Mutating a minibinder against a restriction endonuclease domain protein

The target was a restriction endonuclease domain-containing protein from Pseudomonadota, or possibly one domain of it.

Target sequence: MFQLEVKRWLMEYRFPPSDGWNLTVDVDAMERANGGRHTAGKKEVAAVAEAALRSAGAHIVAHPVHGRADMVATKPGAPTFVIEVEGDSSRQKEQAMYSALGQLILSMGSADENIKYLLAVPDSKEWERQLLKIPARVKLQLGLEALLVSERGIRLV

Starting binder sequence: DEEEFFERFLRFLVREFRRGPSEPSLRAFERAYRIFARRLPDRRGRRRRYRRAYERMRRRLAA

Predicted structure:
């Protein structure tokens, strides 16, 4: 499951705009498979996912405050969710996980904000194994949720 | 356990800094250290080792 697909399904199951979520989604050229070498069929799959995001009402733009984040979700009466998303690639999953955590840590420390942090990855045994390495106490201290995402749903780790 | 996770994560952040030194990568290391290391036992001089690593990285950014 590519990164942009993870963003789509996370929106649909956790942050649907139809349920009052204001969602920004940062999408880059690599996710769109624009230019360069890409896995066969990635461009078509990415286009479907981006169209689903737009059709549901997500804003395809970098967040003005949390621009490093892949997604930012807000709703009246809820905390702000700052979200890092990883998809399947040639990169080792442990290294991708630590990189995403590093990005989330850079977002931390905003004063006077009710913020929760999310790490969202494809629902696979390999990704689950990596997320299980994050101790529950560490997730609590960070205000972090770790999610496994598929076209059939999401699972909290 | 929590100690092993923290050690691996900080080592990853040091490696990332060495591959591409930058202020954001140094700050990520600093924040990760502040969140985690103060709440764990100081086994075999762990706090001193990471403080020294931070100082070396900071000096490398200062031209």
């Amino acid at each position: 499951m590519f990164q942009l697909e993870v963003k789509r399904w996370l929106m649909e199951y956790r942050f649907p705009p139809s349920d009052g979520w204001n969602l920004t989604v940062d999408v880059d050229a690599m996710e769109r498979a624009n230019g360069g070498r890409h896995t066969a069929g990635k461009k078509e799959v990415a286009a479907v996912a981006e169209a689903a995001l737009r059709s549901a009402g997500a804003h395809i733009v970098a967040h003005p405050v949390h621009g490093r984040a892949d997604m930012v979700a807000t709703k009246p009466g809820a905390p702000t969710f700052v979200i890092e998303v990883e998809g399947d690639s040639s990169r080792q999953k442990e290294q991708a996980m630590y990189s995403a955590l590093g990005q989330l840590i850079l977002s931390m420390g905003s004063a006077d904000e009710n913020i929760k942090y999310l790490l969202a990855v494809p629902d696979s045994k390999e990704w689950e194994r990596q997320l299980l390495k994050i101790p529950a106490r560490v997730k609590l201290q960070l205000g972090l949720e770790a999610l496994l995402v598929s076209e059939r749903g999401i699972r909290l780790v | 356990d929590e100690e092993e996770f923290f050690e691996r994560f900080l080592r990853f952040l040091v490696r990332e800094f060495r591959r591409g030194p930058s202020e954001p990568s140094l700050r990520a290391f600093e924040r990760a250290y502040r969140i985690f290391a103060r709440r764990l036992p100081d086994r075999r001089g762990r706090r001193r080792r990471y403080r020294r690593a931070y100082e070396r990285m900071r000096r490398r950014l200062a031209a």

The site centered on a hydrophobic surface formed by target Y98, L101, I105, L106, V138 and L142, bordered by polar and charged residues. Two binder helices lay against it. The structures and binding effects described here, however plausible, were computed rather than measured. Each variant was made by mutating the best binder so far, called the template, and was compared with it.

1. The first variant combined E2R, F9W and F12Y. Binder E2 had touched target R137 and V138, while F9 and F12 had flanked target Y98. The mutations were expected to weaken binding. No reliable pose emerged, so the cause stayed unclear.

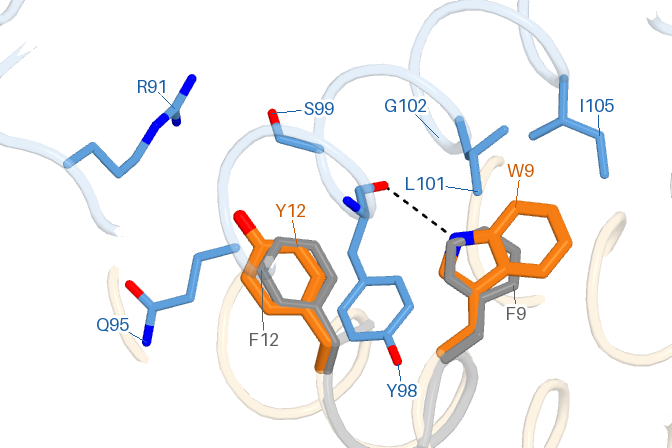
F9W and F12Y near target Y98, L101 and I105, with old side chains gray, new ones orange and target residues blue. Throughout, dashed lines are the polar contacts of just the one model drawn; the text counts only contacts that most of the models share.

2. F36S removed a ring that had rested on target V138 and L142. With it, the binder's predicted hold was about unchanged, and the template stayed. Serine made no lasting contact, suggesting that the starting design depended little on this ring.

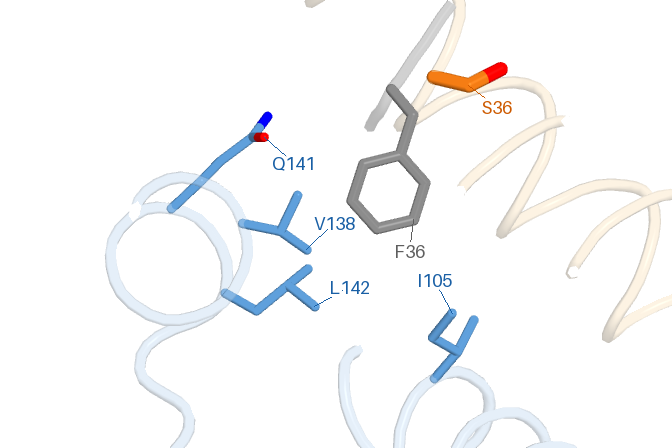
F36S beside target V138, Q141 and L142.

3. P24E replaced a second-helix proline that had grazed target R68 and L106. Incorporating it boosted predicted affinity, and the variant became the template. Glutamate packed against both and formed a salt bridge with R68. Elsewhere, binder E16 paired with target R91, which also came near binder R19. Closer packing, charge pairing or relief of proline's backbone constraints could have helped.

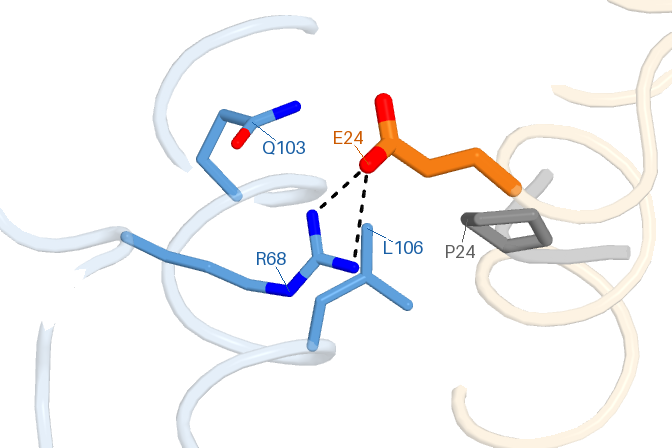
P24E with target R68, Q103 and L106.

4. F5I, R19Q and F36L came together. Binder F5 had nestled among target Y98, L101, I134, P135 and V138, R19 had neared target R91, and F36 had covered target V138 and L142. The set was expected to weaken binding greatly. It could not be placed with confidence; shrinking two aromatic side chains may have cost too much packing.

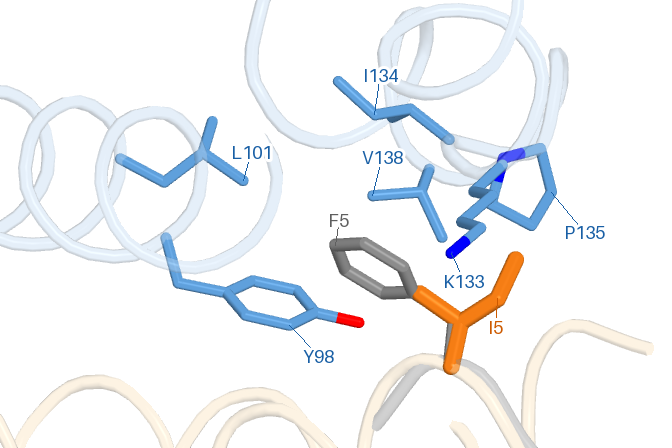
F5I, laid onto the earlier design's pose, among target Y98, L101, I134, P135 and V138.

5. F6L changed a first-helix residue with no stable target contact. The modelled hold tightened greatly, and the mutation was carried forward. Leucine reached target V138, and binder E2, F5 and R8 gained contacts, although F9 lost one. The smaller, flexible side chain probably let the helix settle better.

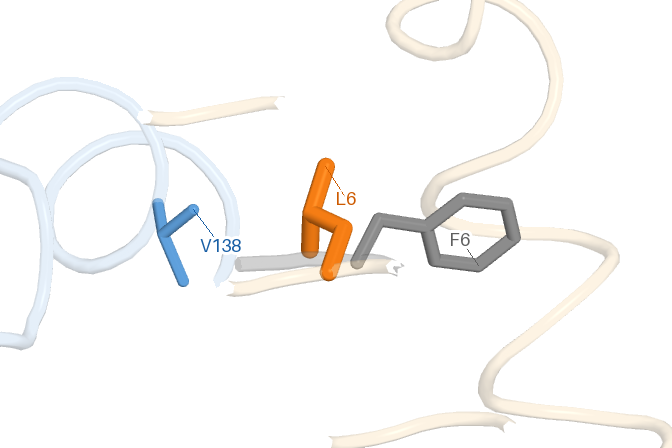
F6L next to target V138.

6. E30R reversed a second-helix charge that had not engaged the target. Incorporating it did not appreciably alter predicted affinity, and it was not kept. Arginine found no steady partner either, which likely explained the indifference.

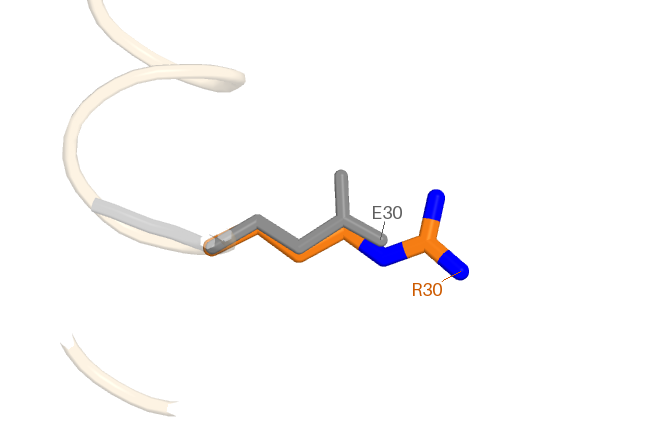
E30R, with no target residue close enough to draw.

7. E2K, R27L and F36H were combined. Binder E2 had formed a salt bridge with target R137, R27 had leaned on target L106, and F36 on target V138, Q141 and L142. These mutations were expected to weaken binding sharply. No dependable pose resulted. Lysine facing arginine, or polar histidine on a nonpolar patch, might have contributed.

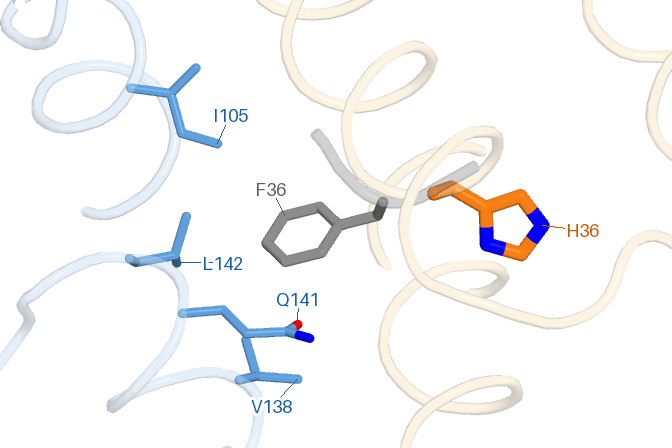
F36H facing target V138, Q141 and L142.

8. This variant carried E2D, V14I and R39L. Binder E2 had met target P135 and R137, V14 had no steady partner, and R39 had hydrogen-bonded to target Q141 near the positive target R137. The predicted hold tightened, and all three entered the template. Aspartate kept the salt bridge, I14 remained out of contact, and L39 lay against target R137 and V138. Trading repulsion for nonpolar packing plausibly helped, though no mutation was tested alone.

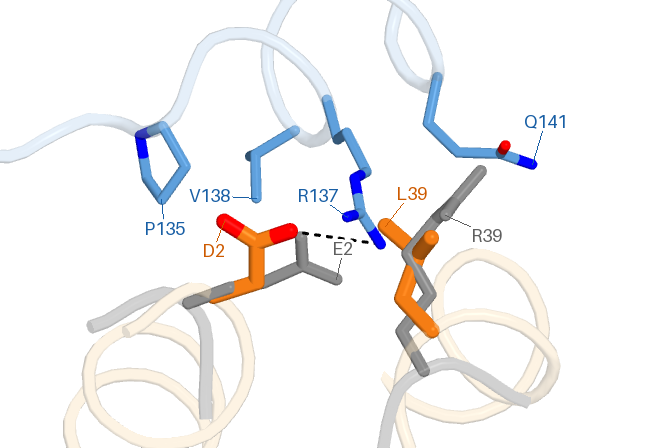
E2D and R39L with target P135, R137, V138 and Q141.

9. A32V enlarged a second-helix residue that had only brushed target I105. Incorporating it greatly reduced predicted affinity. Valine still scarcely reached I105, while binder R27 and R31 lost contacts with target L106 amid other shifts. The helix may have been displaced, but local contacts did not explain the size of the loss.

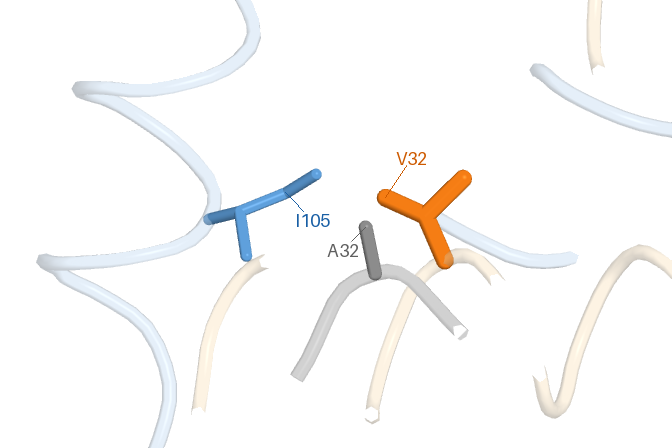
A32V beside target I105.

10. A32T replaced the same alanine at the edge of target I105. It was expected to leave binding about as it was, and alanine stayed. Threonine packed against I105. Since threonine and valine are similar in size and branching, bulk alone seemed unable to explain their different outcomes.

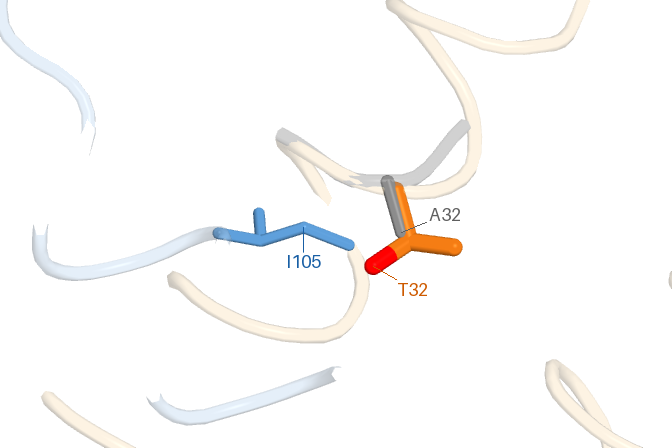
A32T beside target I105.

11. F36T removed the ring lying on target V138, Q141 and L142. With it, the modelled hold loosened markedly. Threonine made no persistent contact, and binder F5 lost target V138. Serine had been tolerated here in the starting design, so the ring may have grown more important as the template changed.

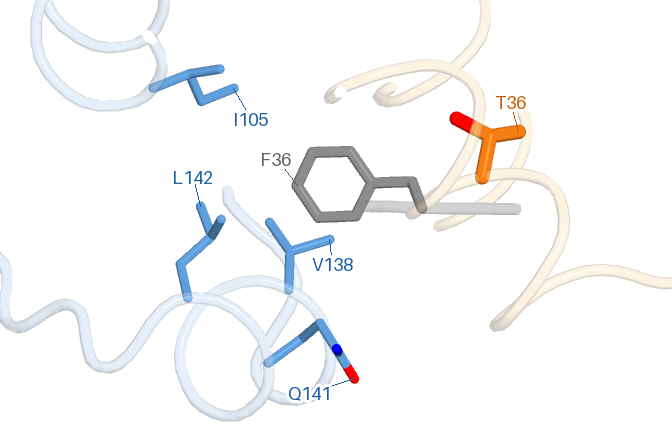
F36T near target V138, Q141 and L142.

12. R31V replaced an arginine that had hydrogen-bonded to the backbone of target I105, L106 and M108. Incorporating it reduced computed affinity. Valine preserved packing against I105, but its side chain cannot donate hydrogen bonds, the likely reason for the decline.

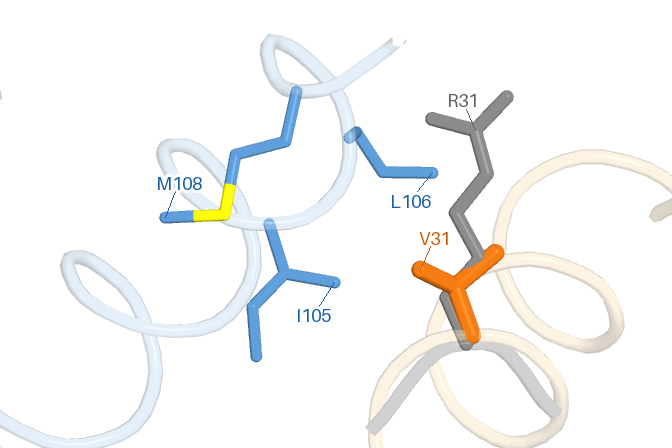
R31V with target I105, L106 and M108.

13. E24R reversed the charge of the residue that had paired with target R68 and touched target L106. It was expected to leave binding roughly as before and was not adopted. Arginine touched both despite the like charge, and hydrogen-bonded to target Q103. Packing or the removal of proline may therefore have mattered more here than the salt bridge.

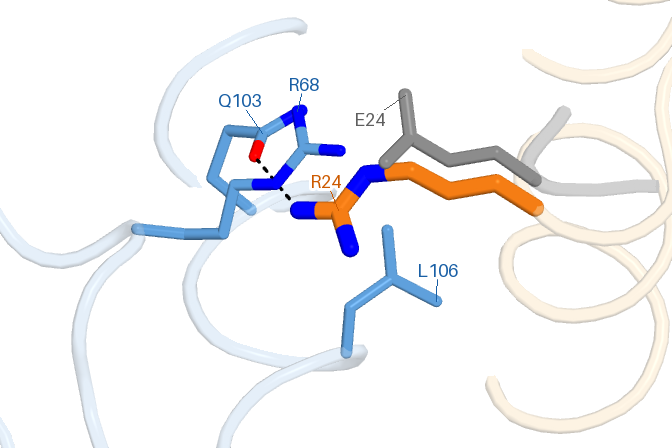
E24R among target R68, Q103 and L106.

14. E24A, I35A and L39R were made together. Binder E24 had contacted target R68 and L106; I35, target I105, Q141 and L142; and L39, target R137 and V138. The predicted hold loosened greatly, and no trustworthy pose was found. Lost packing and renewed repulsion were possible causes that could not be separated.

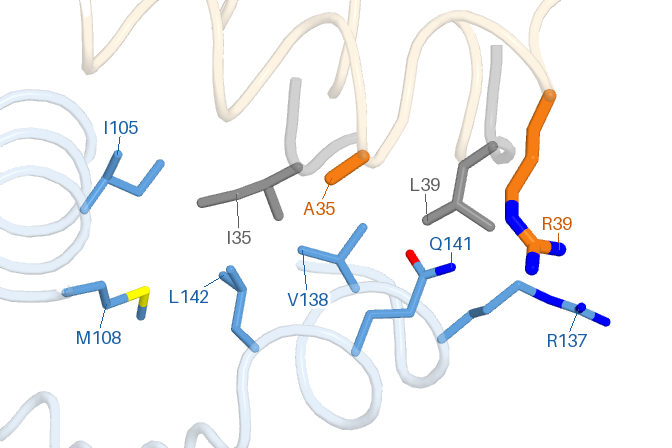
I35A and L39R near target I105, R137, V138 and L142.

15. L6W enlarged the leucine resting on target V138. Incorporating it lowered predicted affinity. Tryptophan also reached target L142, but binder F5 lost target Y98 and K133, and binder R31 lost a hydrogen bond. Like the original phenylalanine, a large ring here seemed to hinder the fit of other residues.

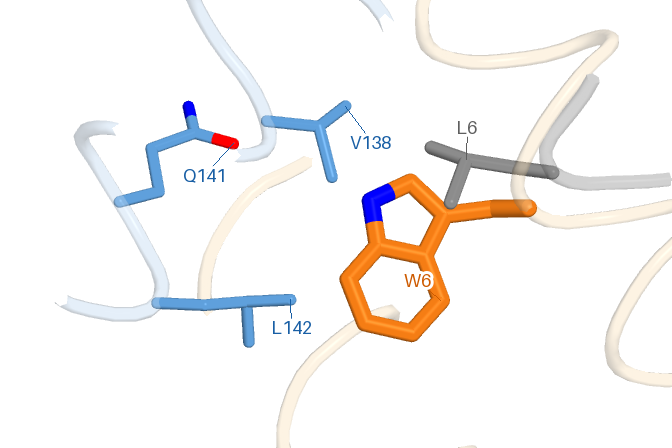
L6W with target V138, Q141 and L142.

16. R31K, F36S and L39R were combined. Binder R31 had bonded to the target backbone, while F36 and L39 had shared target V138. The combination was expected to weaken binding severely. Lysine kept a hydrogen bond only to target M108, serine lost contact, and R39 bonded to target Q141 but sat against the positive target R137. Each change may have contributed.

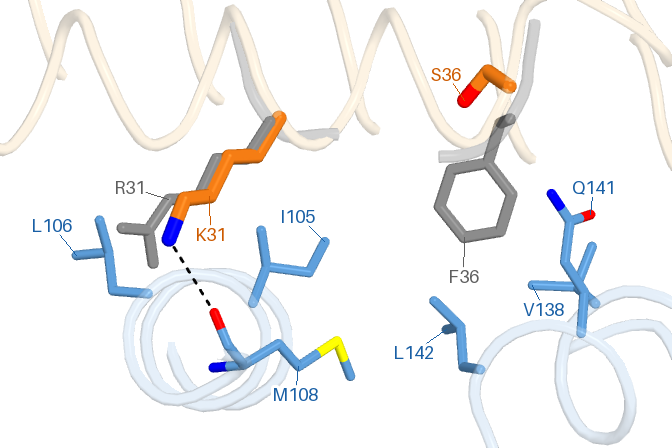
R31K and F36S with target I105, M108, V138 and L142.

17. L13V shortened a first-helix residue that had skimmed target G102. With it, the computed hold loosened. Valine had no steady target contact. So faint a lost contact explained little, though valine's lower helix propensity could have played a part.

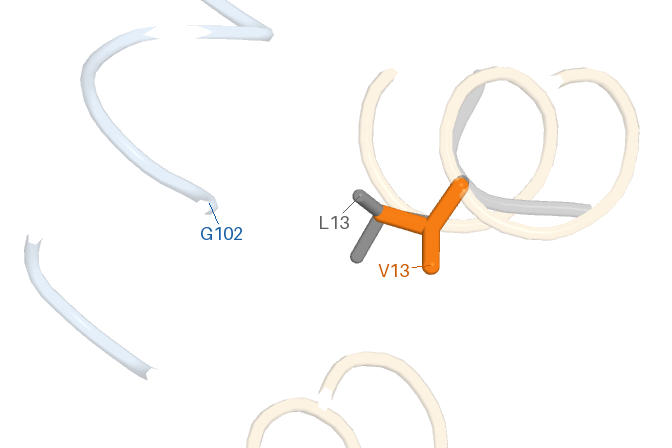
L13V near target G102.

18. D2F replaced the aspartate paired with target R137. Incorporating it reduced predicted affinity. Phenylalanine spread over target P135, R137 and V138, but the salt bridge vanished and binder L39 lost target R137. The added nonpolar contact apparently did not compensate.

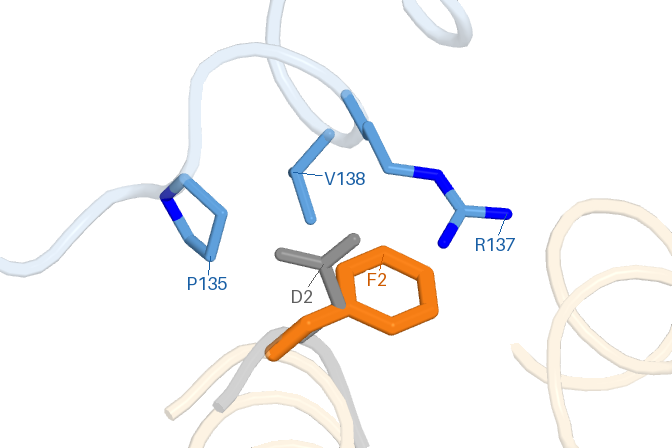
D2F against target P135, R137 and V138.

The best design was variant 8, carrying E2D, F6L, V14I, P24E and R39L. It was predicted to bind far better than the starting binder, with a confidently modelled interface.

Final sequence: DDEEFLERFLRFLIREFRRGPSEESLRAFERAYRIFARLLPDRRGRRRRYRRAYERMRRRLAA

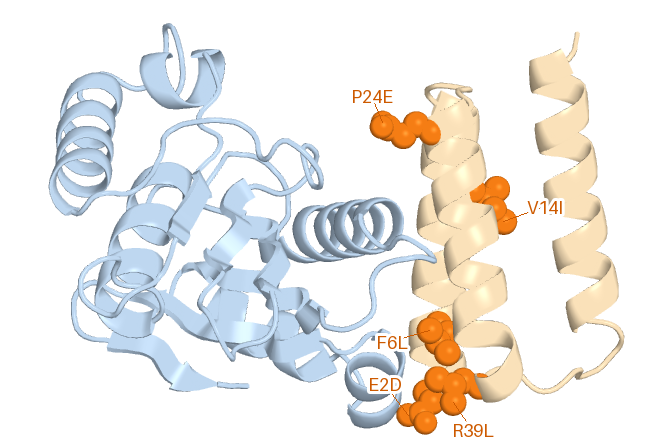
The final complex, with the target pale blue, the binder pale orange and side chains that differ from the start as orange spheres.

The predictions favored a hydrophobic binder face with a few polar anchors. On the first helix, F5, F9 and F12 surrounded target Y98, though none was mutated alone. Position 6 did best with leucine against target V138, and position 2 with an acidic side chain facing target R137. On the second helix, the favored design used R31 to bond to the target backbone, and nonpolar I35, F36 and L39 to cover the patch around target V138 and L142. Position 24 accepted a long side chain of either charge. The predictions argued against large rings at binder positions 2 and 6, valine at 13, 31 or 32, and a small polar residue at 36 in the improved template. Positive charge near target R137 also looked unfavorable, although that evidence came only from combined mutations.